# Mutating a minibinder against a Lachnospiraceae HEAT repeat

The target is a HEAT repeat protein from Lachnospiraceae, or possibly one domain of it.

Target sequence: MFGSKEASEDKLKKMVEKGKWDKLRKQYLDSDKTTQVALAKACAASRNDGSVNILTSLLEVDDVDVKIAAVTSLGEVGDDHVTALIRQLSVKTPADQTELKAAITKALEKIVERA

Starting binder: MSEREERLKEFIKEFEENLEEFKEFLKEKAPLAYLLLESGNYSRRDYEFFMDIYWERFLEWRKAR

In silico complex, binder last:
Amino acid sequence: MFGSKEASEDKLKKMVEKGKWDKLRKQYLDSDKTTQVALAKACAASRNDGSVNILTSLLEVDDVDVKIAAVTSLGEVGDDHVTALIRQLSVKTPADQTELKAAITKALEKIVERA
Amino acid sequence: MSEREERLKEFIKEFEENLEEFKEFLKEKAPLAYLLLESGNYSRRDYEFFMDIYWERFLEWRKAR
């Protein structure tokens, strides 16, 4: 099985809810950008280390829309352990990427409010 | 010393012995995490959490080399 499949957000959300972490990582993490965005959004369905691990890996993808989706979902499901990485993302984000900058700020605020 | 504390010590030692290769892995596959590690701007708990995230992928990457 190749590590690049396409899947809808709804399919991926069901897999997240069922805790299919190894399958999600092996089949969809290195997929096309549209599927990576859907995976990032789907991971918000579970406050679980599996979701955080996938989302952290998606923050490394060199695509602004994937980064926005991943950091937004980390705001919903992450805890204080991911704030250092999110701050590093902010340092590396050019000032003209205003949508990503805003998503980062909002995610950090949500994590702090939950702490 | 409890069994849990002994396993943690062994994990930390193995991790430190592989640190340079792990950094090479991060530089290639997880540049944000690599830069954070190089910056030193993280707590010990952040470091351990990060390593837990990437350890399985590091082992797979190392096997493929």

Every structure and effect here comes from a model's prediction of the interface, not from measurement.

## A30->G

What happens when the binder's loop residue A30 loses its methyl group? The model finds the variant more likely to bind. A30 rests against target E60, whereas glycine only grazes it. The binder shifts, giving up some packing while its R45 gains a salt bridge to target D49. A more flexible loop may allow this better seating. The variant becomes the reference, the design that mutations are made on and compared with.

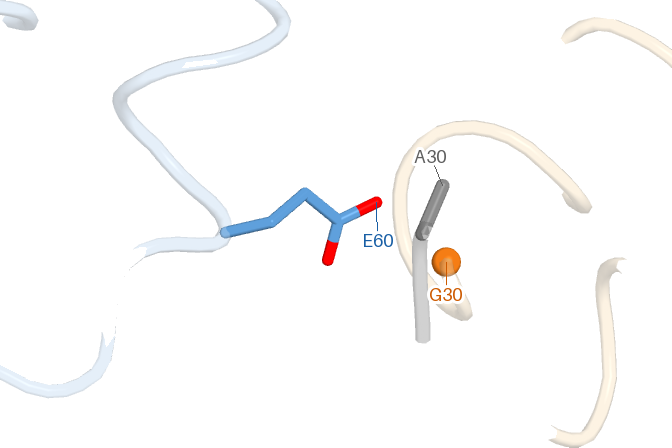
A30->G beside target E60, with the old side chain in gray, the new residue in orange and the target in blue. Each close-up shows one of several predicted models, with close polar atoms joined by dashes; the discussion ignores those that don't recur across predictions.

## E10->K

Does reversing a charge in binder helix 1 matter? E10->K lowers the predicted likelihood of binding. Neither residue keeps a contact with the target, so the effect seems indirect. Binder R57 gains a salt bridge to target D30, but binder R45 loses its hold on target V52 and N53. The reference stays.

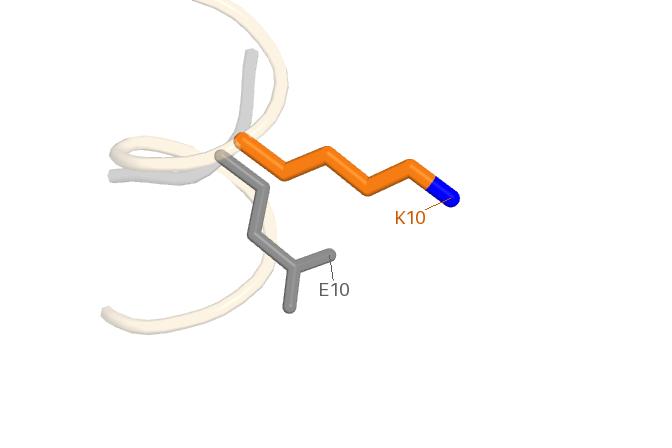
E10->K, with no target residue near enough to draw.

## E38->N

What about swapping an acid in binder helix 2 for a neutral amide? By the model, E38->N leaves the design about as likely to bind. Neither side chain steadily touches the target, which probably explains the indifference. The mutation is not kept.

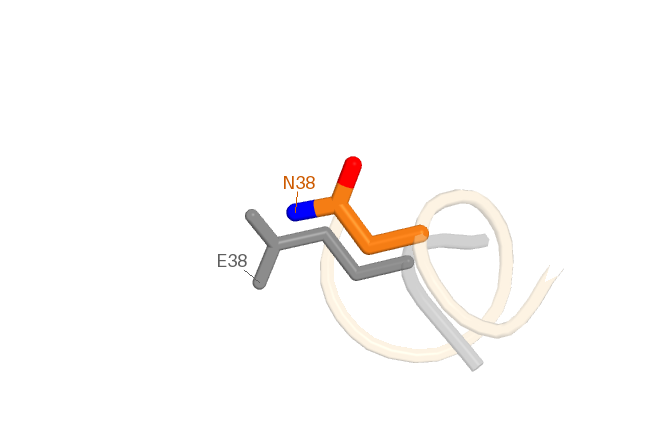
E38->N, with no target residue in drawing range.

## E48->L

How does leucine fare in place of E48 in binder helix 3? This variant is less likely to bind, according to the model. E48 lies near target D49, so removing it should ease a repulsion. Yet leucine finds no lasting partner, the binder moves, and its R45 loses the salt bridge to target D49. That loss may outweigh the relief, and E48 stays.

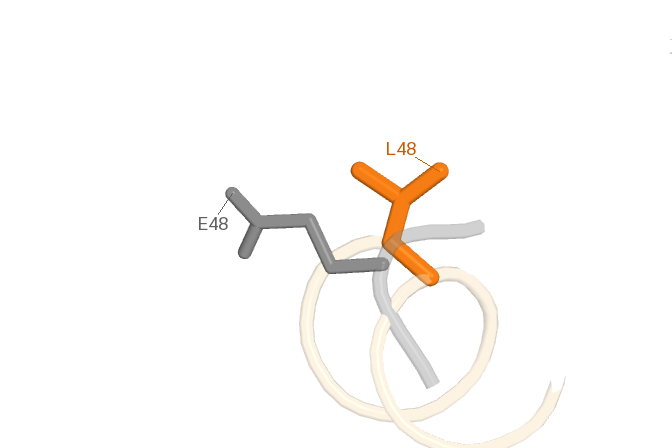
E48->L, with the old binder laid onto the new pose and no target residue close enough to show.

## R45->Q

Can glutamine stand in for R45 in binder helix 3? The model rates binding as less likely. Arginine forms salt bridges with target D49 and D79 and lies against V52, N53 and H81. In a shifted pose, glutamine offers just a hydrogen bond to the backbone of target D80. The missing positive charge is a plausible cause, and the reference is unchanged.

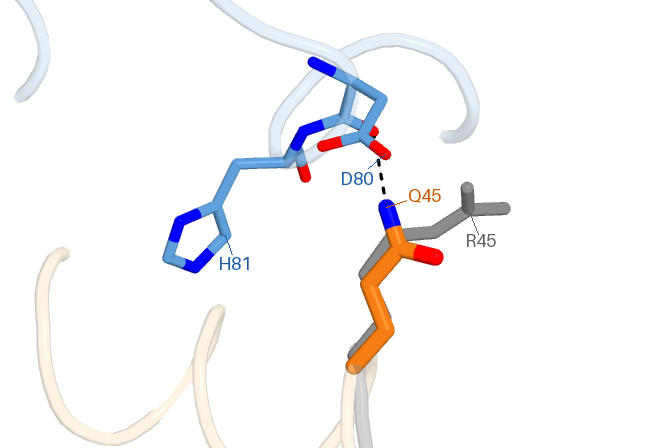
R45->Q near target D80 and H81, with the old binder laid onto the new pose.

## R45->E

What if the same position turns negative? R45->E also makes predicted binding less likely. Both salt bridges go, the binder moves, and glutamate merely brushes target H81. An acid presumably suits the target's two aspartates poorly, so arginine remains.

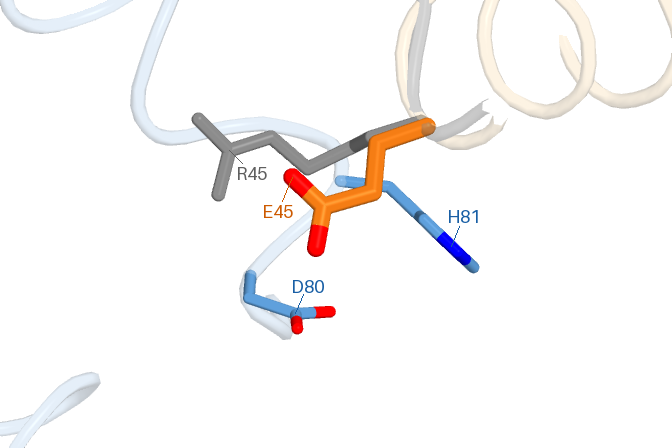
R45->E near target D80 and H81, with the old binder overlaid on the new pose.

## P31->I

What follows from replacing the binder's loop proline with isoleucine? The design becomes less likely to bind, by the model. P31 has only glancing contact with target E60, yet the variant cannot be placed with confidence. Proline's ring restricts the backbone and may help shape this loop. P31 is retained.

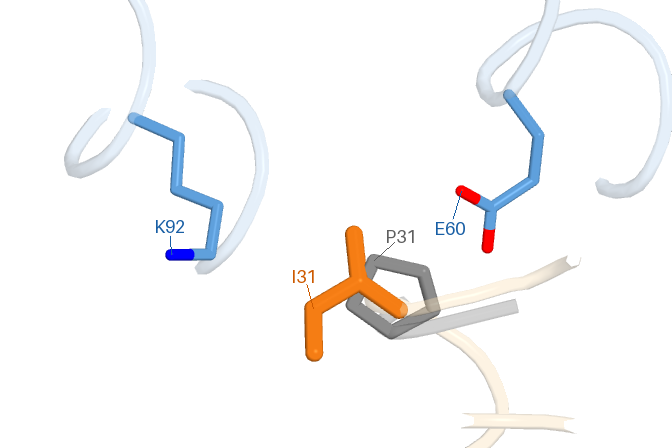
P31->I with target E60 and K92.

## R45->H

Does histidine serve at binder position 45? Binding is predicted to be less likely than with arginine. The ring still meets target H81, but the pose changes and neither salt bridge survives. Histidine is shorter and mostly neutral, which probably leaves the target's aspartates without a suitable partner. The variant is set aside.

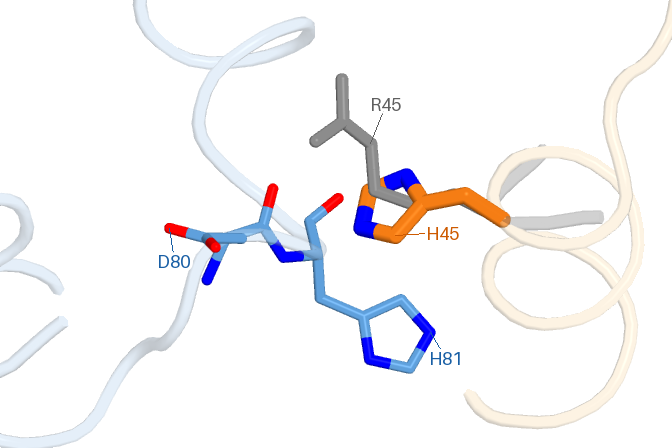
R45->H near target D80 and H81, with the old binder superposed on the new pose.

## L35->K

How does binder helix 2 respond to lysine at position 35? The model judges this variant far less likely to bind. L35 sits against target Q88, and with lysine no reliable pose emerges. A charge may be costly so near the nonpolar target L85. Leucine stays.

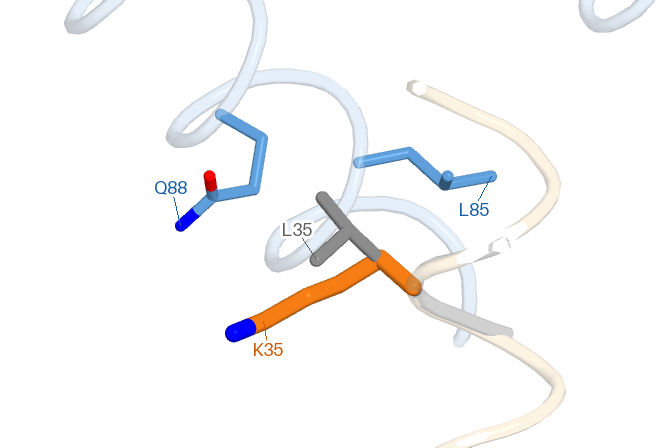
L35->K with target L85 and Q88.

## I53->L

Does moving a side-chain branch in binder helix 3 make a difference? I53->L is less likely to bind in the model. Isoleucine touches target R25 and S57, and leucine keeps both while adding target N53. The contacts do not explain the decline, and the reference keeps I53.

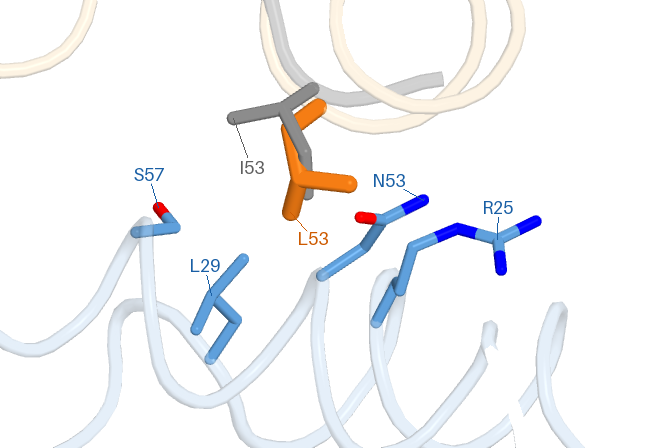
I53->L among target R25, L29, N53 and S57.

## D52->E

What does lengthening an acid in binder helix 3 do? With D52->E, the computed chance of binding falls. Aspartate nestles against target R25 and forms a salt bridge, while glutamate only skims target N53. The binder shifts, and its R45 loses packing with target D49 and V52. Reach seems to matter as well as charge, so D52 remains.

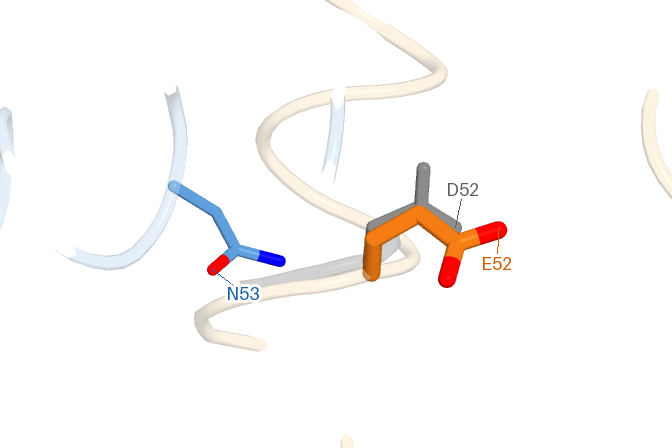
D52->E near target N53, with the old binder laid onto the new pose.

## L32->H

Can histidine take the place of L32 in binder helix 2? The variant is much less likely to bind, by the model. Leucine fits among target L59, E60, Q88, L89 and K92, with a backbone hydrogen bond to E60. Histidine yields no trustworthy placement, perhaps because a polar ring is a poor match for the two target leucines. L32 is kept.

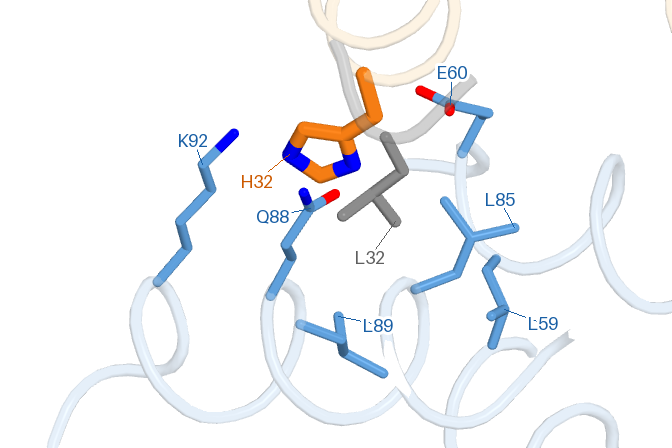
L32->H among target L59, E60, L85, Q88, L89 and K92.

## R45->V

What about a small hydrophobic residue at binder position 45? Valine makes binding far less likely in the prediction. The model cannot settle on a pose. Valine has neither the length nor the charge to pair with target D49 and D79 as arginine does, which may account for the drop. The reference stands.

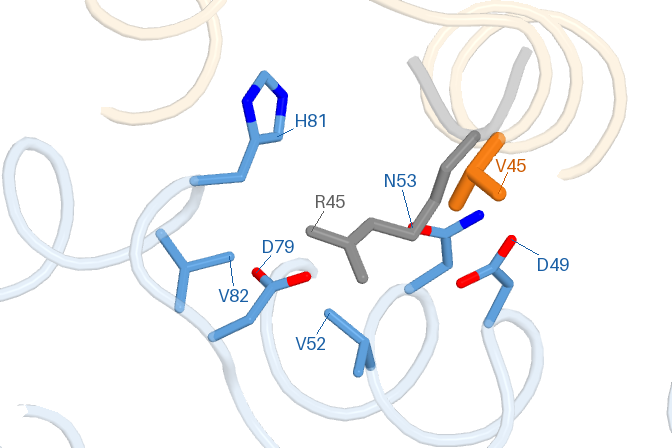
R45->V laid onto the earlier pose, with target D49, V52, N53, D79, H81 and V82.

## R45->T

And threonine, shaped like valine but bearing a hydroxyl? By the model, it is less likely to bind than the reference. Of arginine's partners it keeps only target H81, and in the altered pose binder L32 loses packing with target L59 and E60. Polarity may soften the loss compared with valine, but arginine again stays.

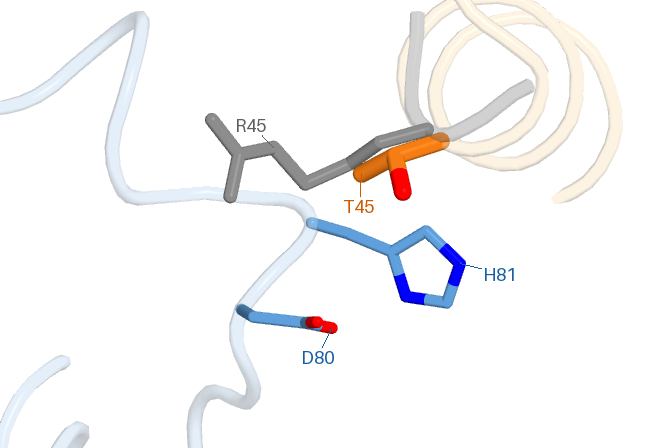
R45->T near target D80 and H81, with the old binder overlaid on the new pose.

## Y54->L

What happens when Y54 in binder helix 3 becomes leucine? The modelled likelihood of binding drops sharply. Tyrosine hardly reaches target E60, yet the variant has no dependable pose. Direct contact explains little here, though the ring might support the binder's own fold. Y54 is retained.

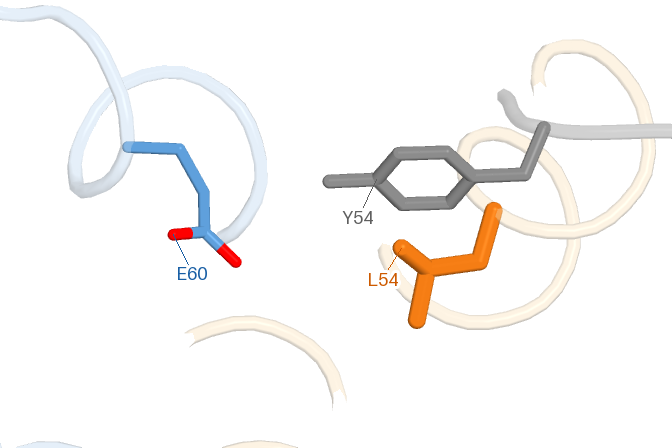
Y54->L laid onto the earlier pose, beside target E60.

## L36->Y

How does tyrosine fare at position 36 in binder helix 2? The model finds this variant far more likely to bind. Leucine contacts only target L85. Tyrosine keeps that contact, lies against target H81 and hydrogen bonds to its backbone, so the ring and hydroxyl plausibly supply both packing and a polar anchor.

Elsewhere, binder D52 adds a backbone hydrogen bond to target R25, while binder R45 loses packing with target V52 and a backbone hydrogen bond to N53. This variant, which still carries A30->G, becomes the reference.

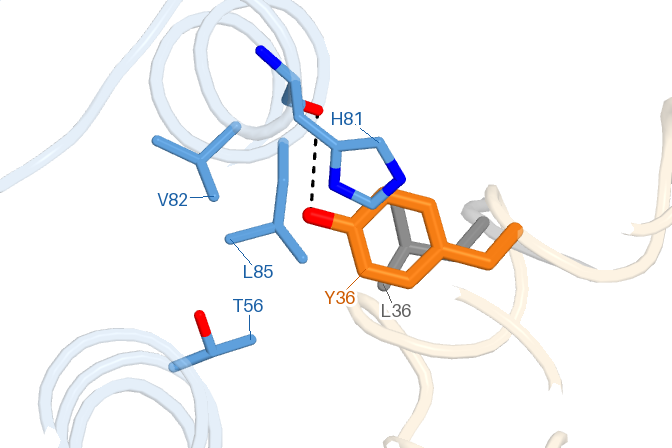
L36->Y with target T56, H81, V82 and L85.

## D46->N

Can an amide replace the similarly shaped acid D46 in binder helix 3? Against the new reference, predicted binding is far less likely. Aspartate hydrogen bonds to target H81, whereas asparagine holds no steady contact, and binder Y36 also loses its packing on that histidine. The carboxylate may help position it for the tyrosine. D46 stays.

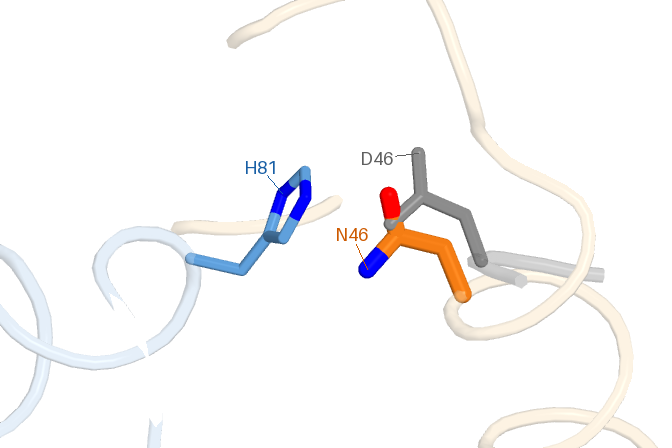
D46->N beside target H81.

## A30->G with L36->Y

The best design carries these two mutations. By the model it is far more likely to bind than the starting binder, and its interface is predicted with confidence.

Final binder: MSEREERLKEFIKEFEENLEEFKEFLKEKGPLAYLYLESGNYSRRDYEFFMDIYWERFLEWRKAR

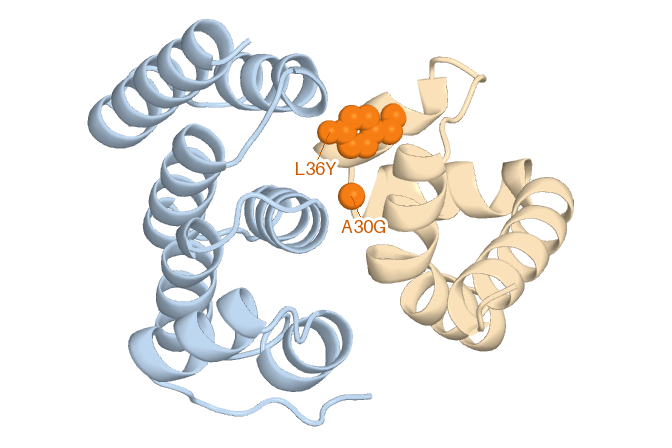
The final complex, with the target pale blue, the binder pale orange and the side chains changed by A30->G and L36->Y as orange spheres.

The predictions favor a binder that surrounds target H81, with tyrosine at 36, aspartate at 46 and arginine at 45, whose long, positive side chain also pairs with target D49 and D79. They favor leucines at binder positions 32 and 35 against target L85 and Q88, with L32 also reaching target L59 and L89. Target R25 is best met by the short acid at binder position 52 and isoleucine at 53. Binder G30, P31 and Y54 are preferred despite little direct contact, possibly for the shape they give.

The same predictions argue against polar or charged replacements for binder L32 and L35, any tested substitute for R45, and neutralizing D46. Even a conservative swap, or the removal of an apparent repulsion as at binder E48, can make predicted binding less likely.